Changing a minibinder against the carrier domain of cyclosporin synthetase

The target was a carrier domain of cyclosporin synthetase simA from Tolypocladium inflatum. Its binding site was a mostly helical surface, where hydrophobic and small polar side chains lay among lysines and arginines.

Target sequence: APRNDTEIVLCEEYADILGTEVGITDNFFDMGGHSLMATKLAARLSRRLDTRVTVKEVFDKPVLADLAASIEQGS

Starting binder, 71 residues: SEPLRLYKEILRMFKEIFKENGIDEDDAFYFRKRFRKEVLEKAKKLSDEELKRMLRERKRELREIKKEFNQ

A model of the two together, with the target as the first chain:
């Protein structure tokens, strides 16, 4: 279950883009994500969280909780 | 070939979208590297027709991404 506002947003966007519900330990690419979806995710997260979320970050930290932690550190 | 042409077209469209929206060149680099790997892996498993269909789908997805950058 998501533990903070950042993880809530990520769960919503992972689920919307991937077409299936996800947990905070799920890996974006293991759940069927691909490079264009990662680009879409980064763009959506940047807007919703009002901070720069890069495609590099999604590739480097595809597990939802890890990406959320990275975003929280950089904000 | 048609798959190669579609692949190159997607890269050109992506570059234009990133330039128009002031998007980081590092992000364009990471997308290009991963997209190339994804296409090469699929080319090993898919017929030319299946690969073309996948690439056309990616092109449609890229148009959706462009809309999201329009704010």
């Amino acid at each position: 279950a998501p533990r903070n506002d950042t993880e809530i947003v990520l769960c919503e966007e992972y689920a919307d883009i991937l077409g299936t519900e996800v947990g905070i330990t799920d890996n974006f690419f293991d759940m069927g994500g691909h490079s264009l979806m990662a680009t879409k995710l980064a763009a959506r997260l940047s807007r919703r969280l009002d901070t720069r979320v890069t495609v590099k970050e999604v590739f480097d930290k595809p597990v939802l909780a890890d990406l959320a932690a990275s975003i929280e550190q950089g904000s | 070939s048609e798959p190669l042409r579609l692949y190159k077209e997607i890269l050109r469209m992506f570059k234009e979208i990133f330039k128009e929206n002031g998007i980081d060149e590092d992000d364009a680099f990471y997308f290009r590297k991963r997209f190339r790997k994804e296409v090469l892996e699929k080319a090993k498993k898919l017929s030319d027709e299946e690969l073309k269909r996948m690439l056309r789908e990616r092109k449609r997805e890229l148009r959706e991404i462009k809309k999201e950058f329009n704010q």

Every structure and outcome described here was computed, and none was measured.

At the start, Phe14 and Phe18 of binder helix 1 rested against target Thr39. Helix 2 ran from target Arg52 past Phe59 to His34 and Ser35, while helix 3 met target His34, Leu36, Lys40, Ala43 and Arg44. Each mutant was made from the best design so far, called the template, and compared with it.

After D27L, in helix 2, predicted binding moved downward. Binder Asp27 had formed a salt bridge with target Arg52, touched Thr54 and Val55, and hydrogen-bonded to the backbone of Val55 and Lys56. With leucine, the binder could not be placed reliably. A carboxylate probably suited this exposed backbone, to which a hydrocarbon side chain could offer no hydrogen bond.

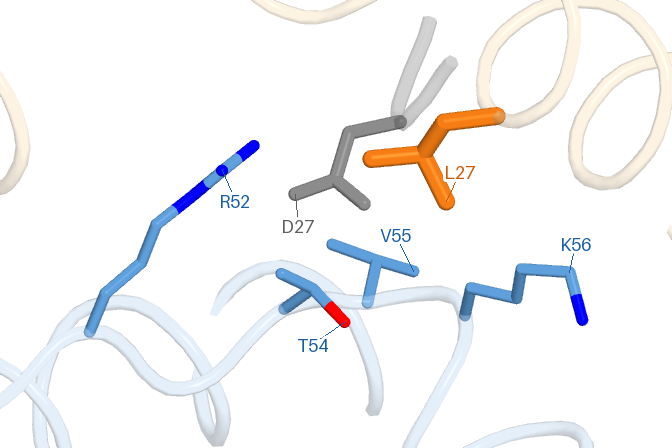
D27L near target Arg52, Thr54, Val55 and Lys56, with the old side chain gray, the new one orange and target residues blue. Throughout, dashed lines are the polar contacts of just the one model drawn; some don't hold up in repeat predictions, and the text doesn't count them.

The E61Y mutant looked like a far better binder in the model and became the template. In helix 3, binder Glu61 had hydrogen-bonded to target His34, whereas tyrosine lay against His34, Leu36, Met37 and Lys40. Burying this broader patch under an aromatic ring likely explained the gain, which came even though binder Asp27 lost its salt bridge to target Arg52.

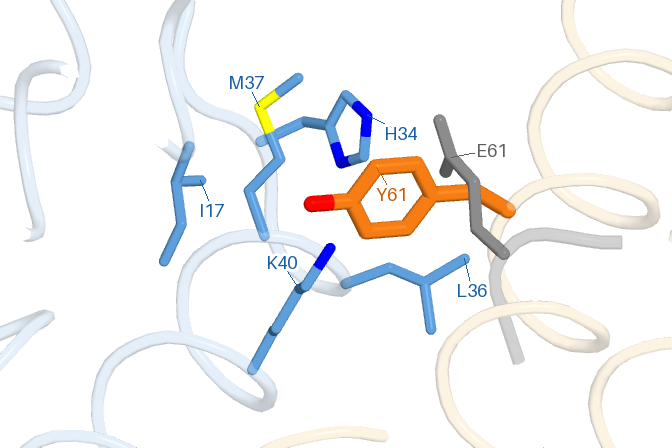
E61Y with target Ile17, His34, Leu36, Met37 and Lys40.

For F31I, in helix 2, the prediction was that binding worsened. Binder Phe31 had covered target Ser35 and Leu36, but isoleucine met Thr39 and Val55 instead. Binder Phe14 also left target Thr39, and binder Tyr30 lost a hydrogen bond to target Asp60. Hydrophobicity alone seemed insufficient here without the ring's flat shape and reach.

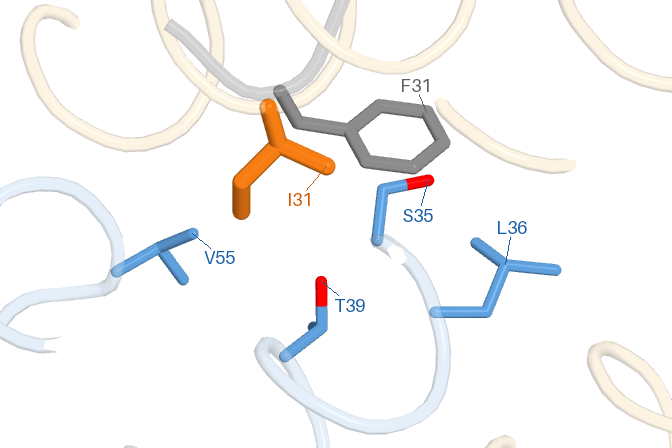
F31I with target Ser35, Leu36, Thr39 and Val55.

Mutant L62M gave a large loss of predicted affinity. Binder Leu62, in helix 3, had sat against target Leu36, while methionine found no lasting partner. The binder also lost the contacts of Phe14 with target Thr39, Tyr61 with target His34, and Glu68 with target Lys40. Branched leucine may have braced the surrounding interface better than a flexible chain could.

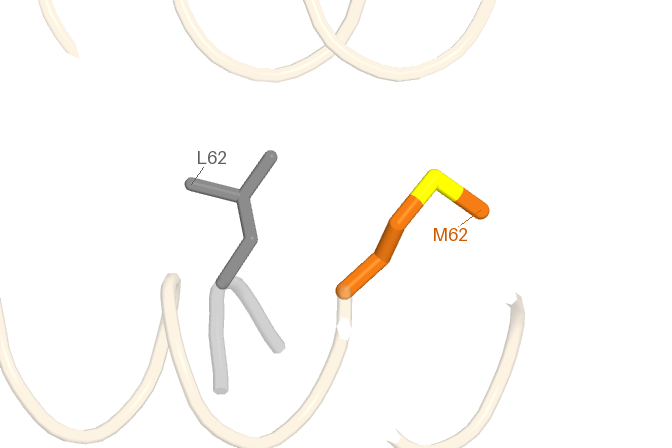
L62M, with the old binder laid onto the new pose.

The R58A mutant fell far short of the template in modelled binding. Binder Arg58, in helix 3, had stretched across target His34 and Leu36, but alanine only grazed Leu36. Binder Ile65 gained target Thr39, yet binder Tyr61 and Leu62 parted from target His34 and Leu36, respectively. Removing the long side chain probably loosened this cluster.

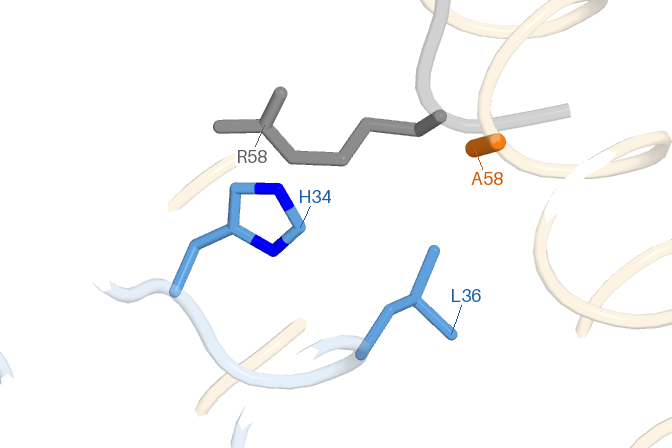
R58A with target His34 and Leu36.

With R58Y, the binder was expected to hold the target much less strongly. Tyrosine touched target His34 and Leu36 just as arginine had, so the local contacts did not explain the drop. Farther away, binder Tyr30 lost target Phe59 and Asp60, hinting that the rigid ring disturbed the seating of helix 2.

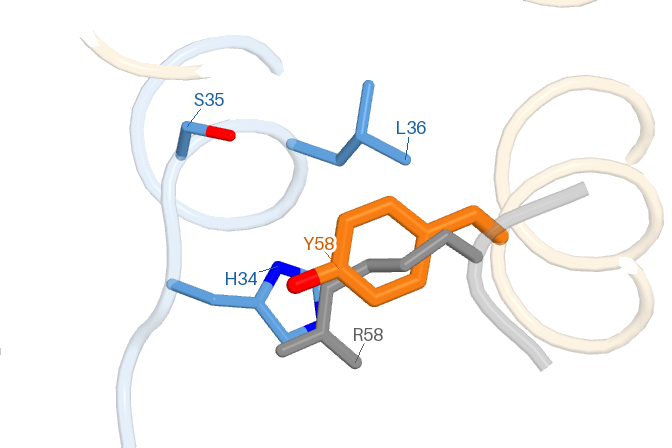
R58Y with target His34, Ser35 and Leu36.

After D27N + Y30F + E38L, all in helix 2, computed binding moved sharply downward. In the template, binder Asp27 had hydrogen-bonded to the backbone of target Val55, Tyr30 to target Asp60, and Glu38 to target Ser35. The mutant had no dependable placement on the target. Stripping away the charges and the hydroxyl plausibly unmoored the helix, though no single change could be blamed.

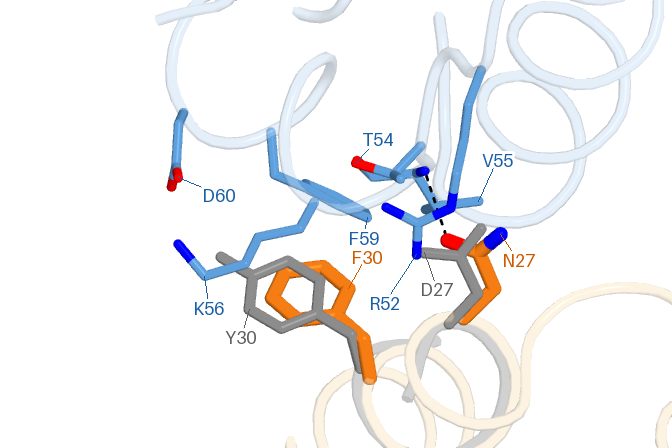
D27N + Y30F with target Arg52, Val55, Lys56, Phe59 and Asp60.

The L62K mutant looked like a far worse binder in the prediction. Lysine gave up leucine's contact with target Leu36 and made no stable replacement. The binder shifted, its Asp27 regaining the salt bridge to target Arg52 while its Arg58 left target His34 and its Phe14 left target Thr39. As with methionine, leucine's shape seemed to be missed, and a charge beside a hydrophobic patch may have added to the cost.

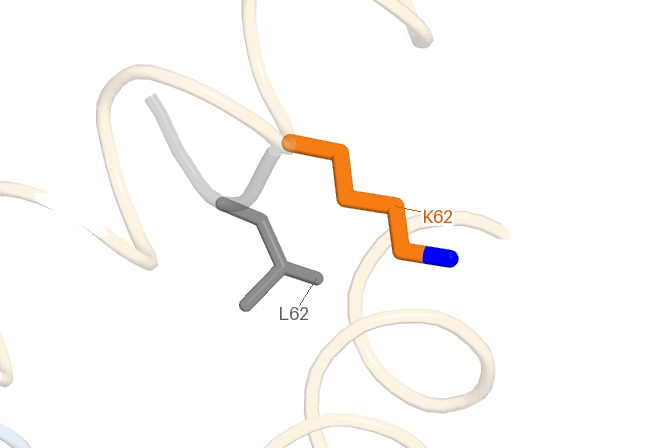
L62K, with the old binder superimposed on the new pose.

As for E38V, modelled binding worsened greatly. Binder Glu38 had nestled against target His34 and Ser35, hydrogen-bonding to both the serine's side chain and its backbone. Valine kept none of this, and binder Tyr30 lost its bond to target Asp60. The target serine appeared to need a hydrogen-bond acceptor, which short, nonpolar valine could not supply.

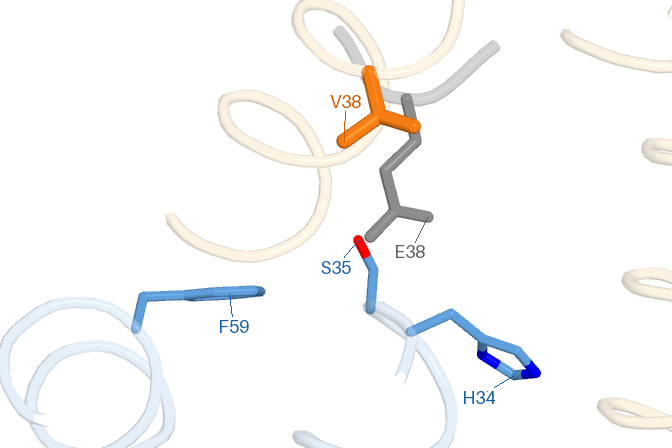
E38V with target His34, Ser35 and Phe59.

Mutant Y30D + E38R + E68Q led to a steep loss of predicted affinity. Binder Tyr30 had covered target Val55, Lys56 and Phe59, Glu38 had held target Ser35, and Glu68, in helix 3, had formed salt bridges with target Lys40 and Arg44. No trustworthy arrangement of the new complex emerged. Arginine was presumably a poor substitute for the acceptor at position 38, but the effects could not be separated.

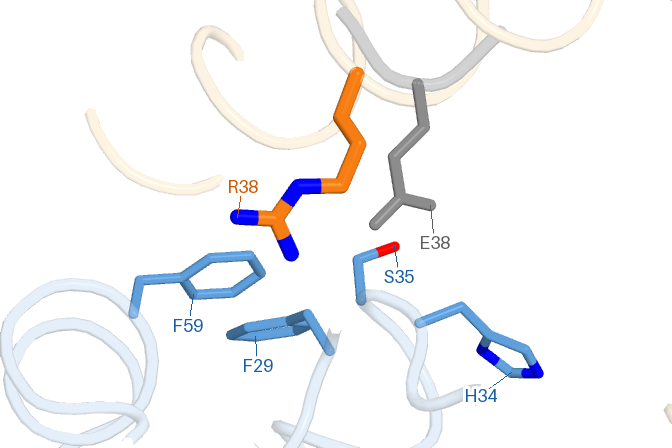
E38R with target Phe29, His34, Ser35 and Phe59, the mutant laid onto the earlier design's pose.

The R34Q mutant roughly paralleled the template in predicted binding and was not kept. Glutamine, in helix 2, leaned on target Phe59 as binder Arg34 had, suggesting that this contact did not require a positive charge. The hydrogen bond from binder Tyr30 to target Asp60 disappeared with little apparent cost, so its loss probably did not explain the earlier declines.

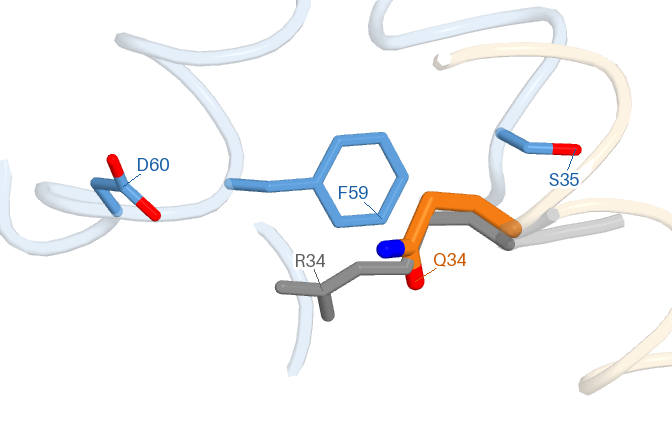
R34Q with target Ser35, Phe59 and Asp60.

With D26E + Y30A + I65V, the binder was predicted to bind more strongly, and all three changes entered the template. In helix 2, Glu26 reached target Lys56, where Asp26 had lacked a steady partner. Binder Ala30 still touched target Lys56 and Phe59 but gave up Val55 and Asp60. In helix 3, Val65 retained target Leu36 and exchanged Lys40 for Thr39. Binder Arg34 gained target Phe29 and Ser35, while binder Glu68 touched target Lys40 without their former salt bridge. Smaller side chains may have let the helices settle closer, although no change was tested alone.

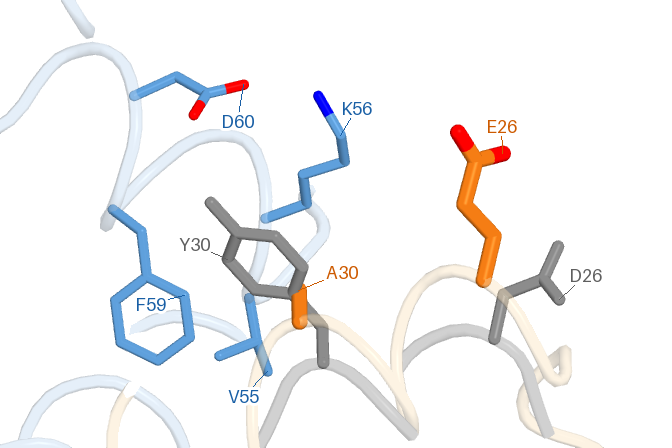
D26E + Y30A with target Val55, Lys56, Phe59 and Asp60.

After F18L + R58M + L62F, binding moved far downward in the model. Binder Leu18, in helix 1, lost the contact that phenylalanine had made with target Thr39. Binder Met58 kept target His34 and Leu36, and Phe62 met target Leu36 and Thr39, where Leu62 had by then only brushed Leu36. Meanwhile binder Val65 lost those same partners, and Tyr61 left target His34. The new ring may have crowded its neighbours, but any of the changes could have contributed.

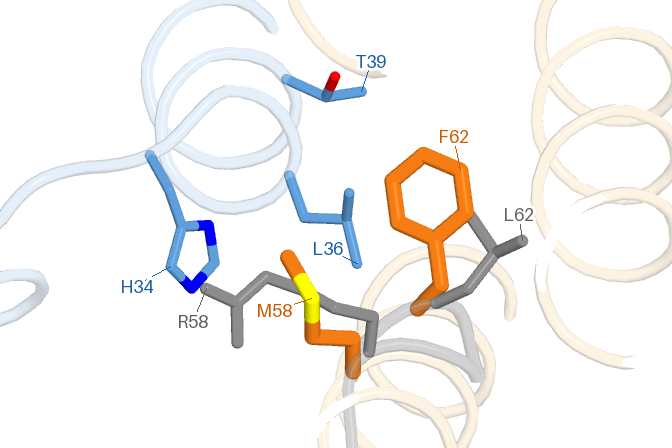
R58M + L62F with target His34, Leu36 and Thr39.

The E68D mutant looked, by computation, like a worse binder than the template. Binder Glu68 had lain along target Lys40 and Arg44, with salt bridges to Arg44 and Arg47 and a backbone hydrogen bond to Arg47. Aspartate paired only with target Lys40, and binder Val65 lost target Leu36 and Thr39. Since the charge was unchanged, side-chain geometry probably mattered.

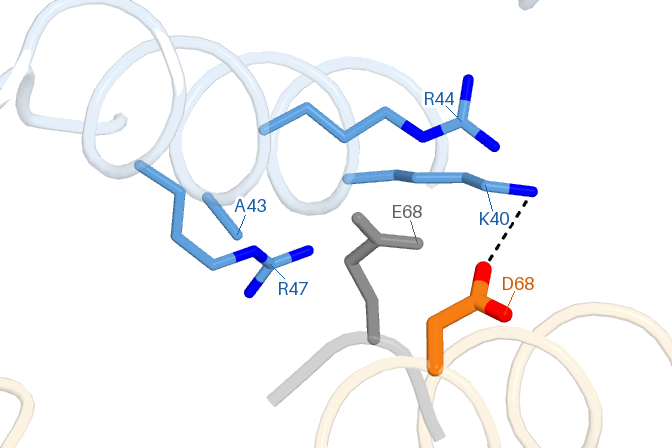
E68D with target Lys40, Ala43, Arg44 and Arg47.

In the case of E68Q, predicted binding worsened severely. Glutamine preserved the length but lost the salt bridges, making only a backbone hydrogen bond to target Lys40. The binder changed position, with its Glu26 moving from target Lys56 to Arg52 and its Phe14 leaving target Thr39. Together with E68D, this suggested that the basic patch favored both glutamate's charge and its length.

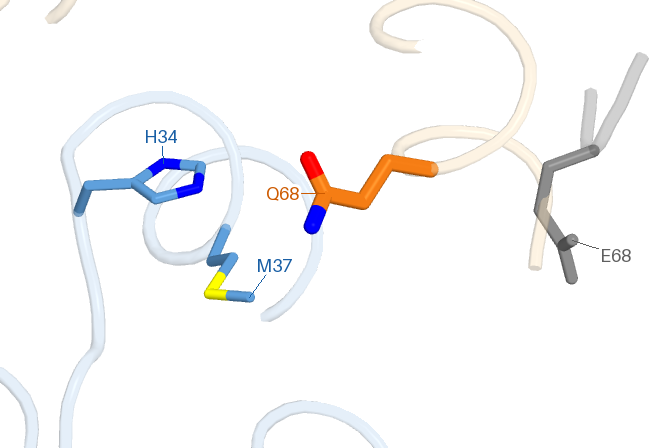
E68Q with target His34 and Met37, the old binder laid onto the new pose.

Mutant F14M gave a gain in predicted affinity and became the template. Methionine, in helix 1, touched target Leu36 and Thr39, as binder Phe14 had. The new contacts arose elsewhere: binder Glu64 formed a salt bridge with target Lys40, Glu68 met target Ala43, and Gln71 met target Arg47. A more pliable hydrophobic side chain may have allowed the end of helix 3 to fit more snugly.

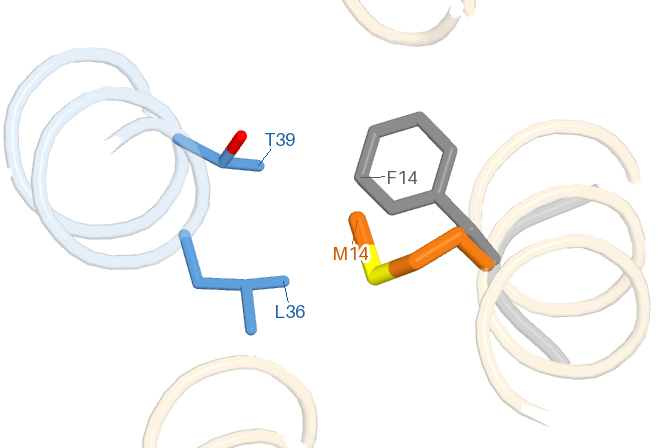
F14M with target Leu36 and Thr39.

The D24S mutant ran about level with the template in computed binding and was not carried forward. Binder Asp24, in the loop before helix 2, had made a salt bridge with target Arg52, which serine scarcely reached. That charge pair seemed to add little, as often happens when water competes for both partners.

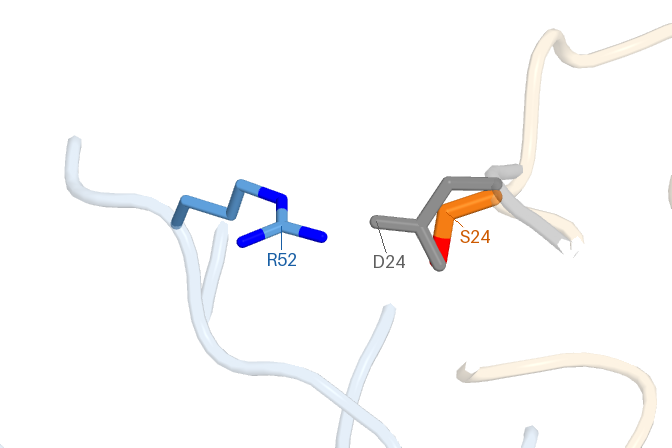
D24S with target Arg52.

With E68D, now on the template containing Met14, the binder was expected to bind much less strongly. This time aspartate kept the salt bridges to target Arg44 and Arg47 and the backbone hydrogen bond, added a bridge to Lys40, and lost only its contact with Ala43. These contacts did not explain so large a decline, but glutamate was preferred on both templates.

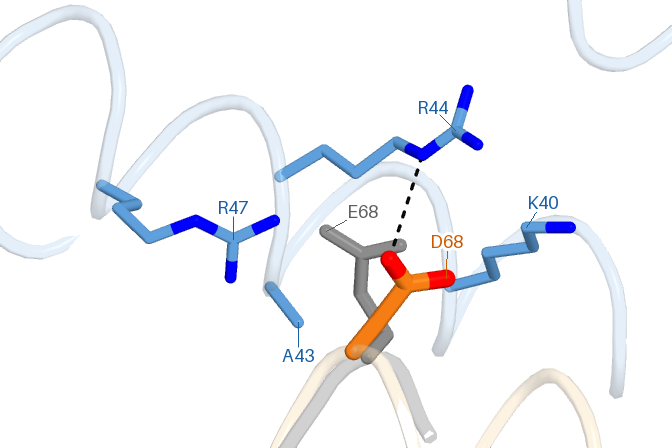
E68D on the Met14 template, with target Lys40, Ala43, Arg44 and Arg47.

The best design overall carried F14M + D26E + Y30A + E61Y + I65V. It was predicted to bind far better than the starting design, and its interface was modelled with confidence.

Final sequence: SEPLRLYKEILRMMKEIFKENGIDEEDAFAFRKRFRKEVLEKAKKLSDEELKRMLRERKRYLREVKKEFNQ

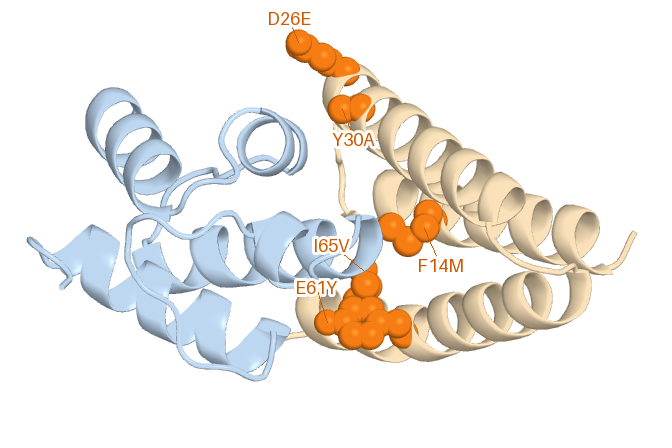
The final complex, with the target pale blue, the binder pale orange and side chains that differ from the start as orange spheres.

The predictions favored a binder that surrounded target Leu36 and Thr39 with well-fitted side chains. Binder Tyr61, spanning target His34, Leu36, Met37 and Lys40, brought the largest gain. Around it, the binder did best with aromatic Phe31, long Arg58, branched Leu62 and flexible Met14. Small Ala30 and Val65 were favored together with Glu26, with evidence only for the set.

The predictions also favored acidic anchors on the binder: Asp27 at the backbone of target Val55 and Lys56, Glu38 at target Ser35, and Glu68 at target Arg44 and Arg47. The charges at binder positions 24 and 34 appeared dispensable. The changes to avoid were making Asp27 or Glu38 hydrophobic, shortening or neutralizing Glu68, and replacing Phe31, Arg58 or Leu62, where even substitutes of similar size or hydrophobicity lowered predicted binding.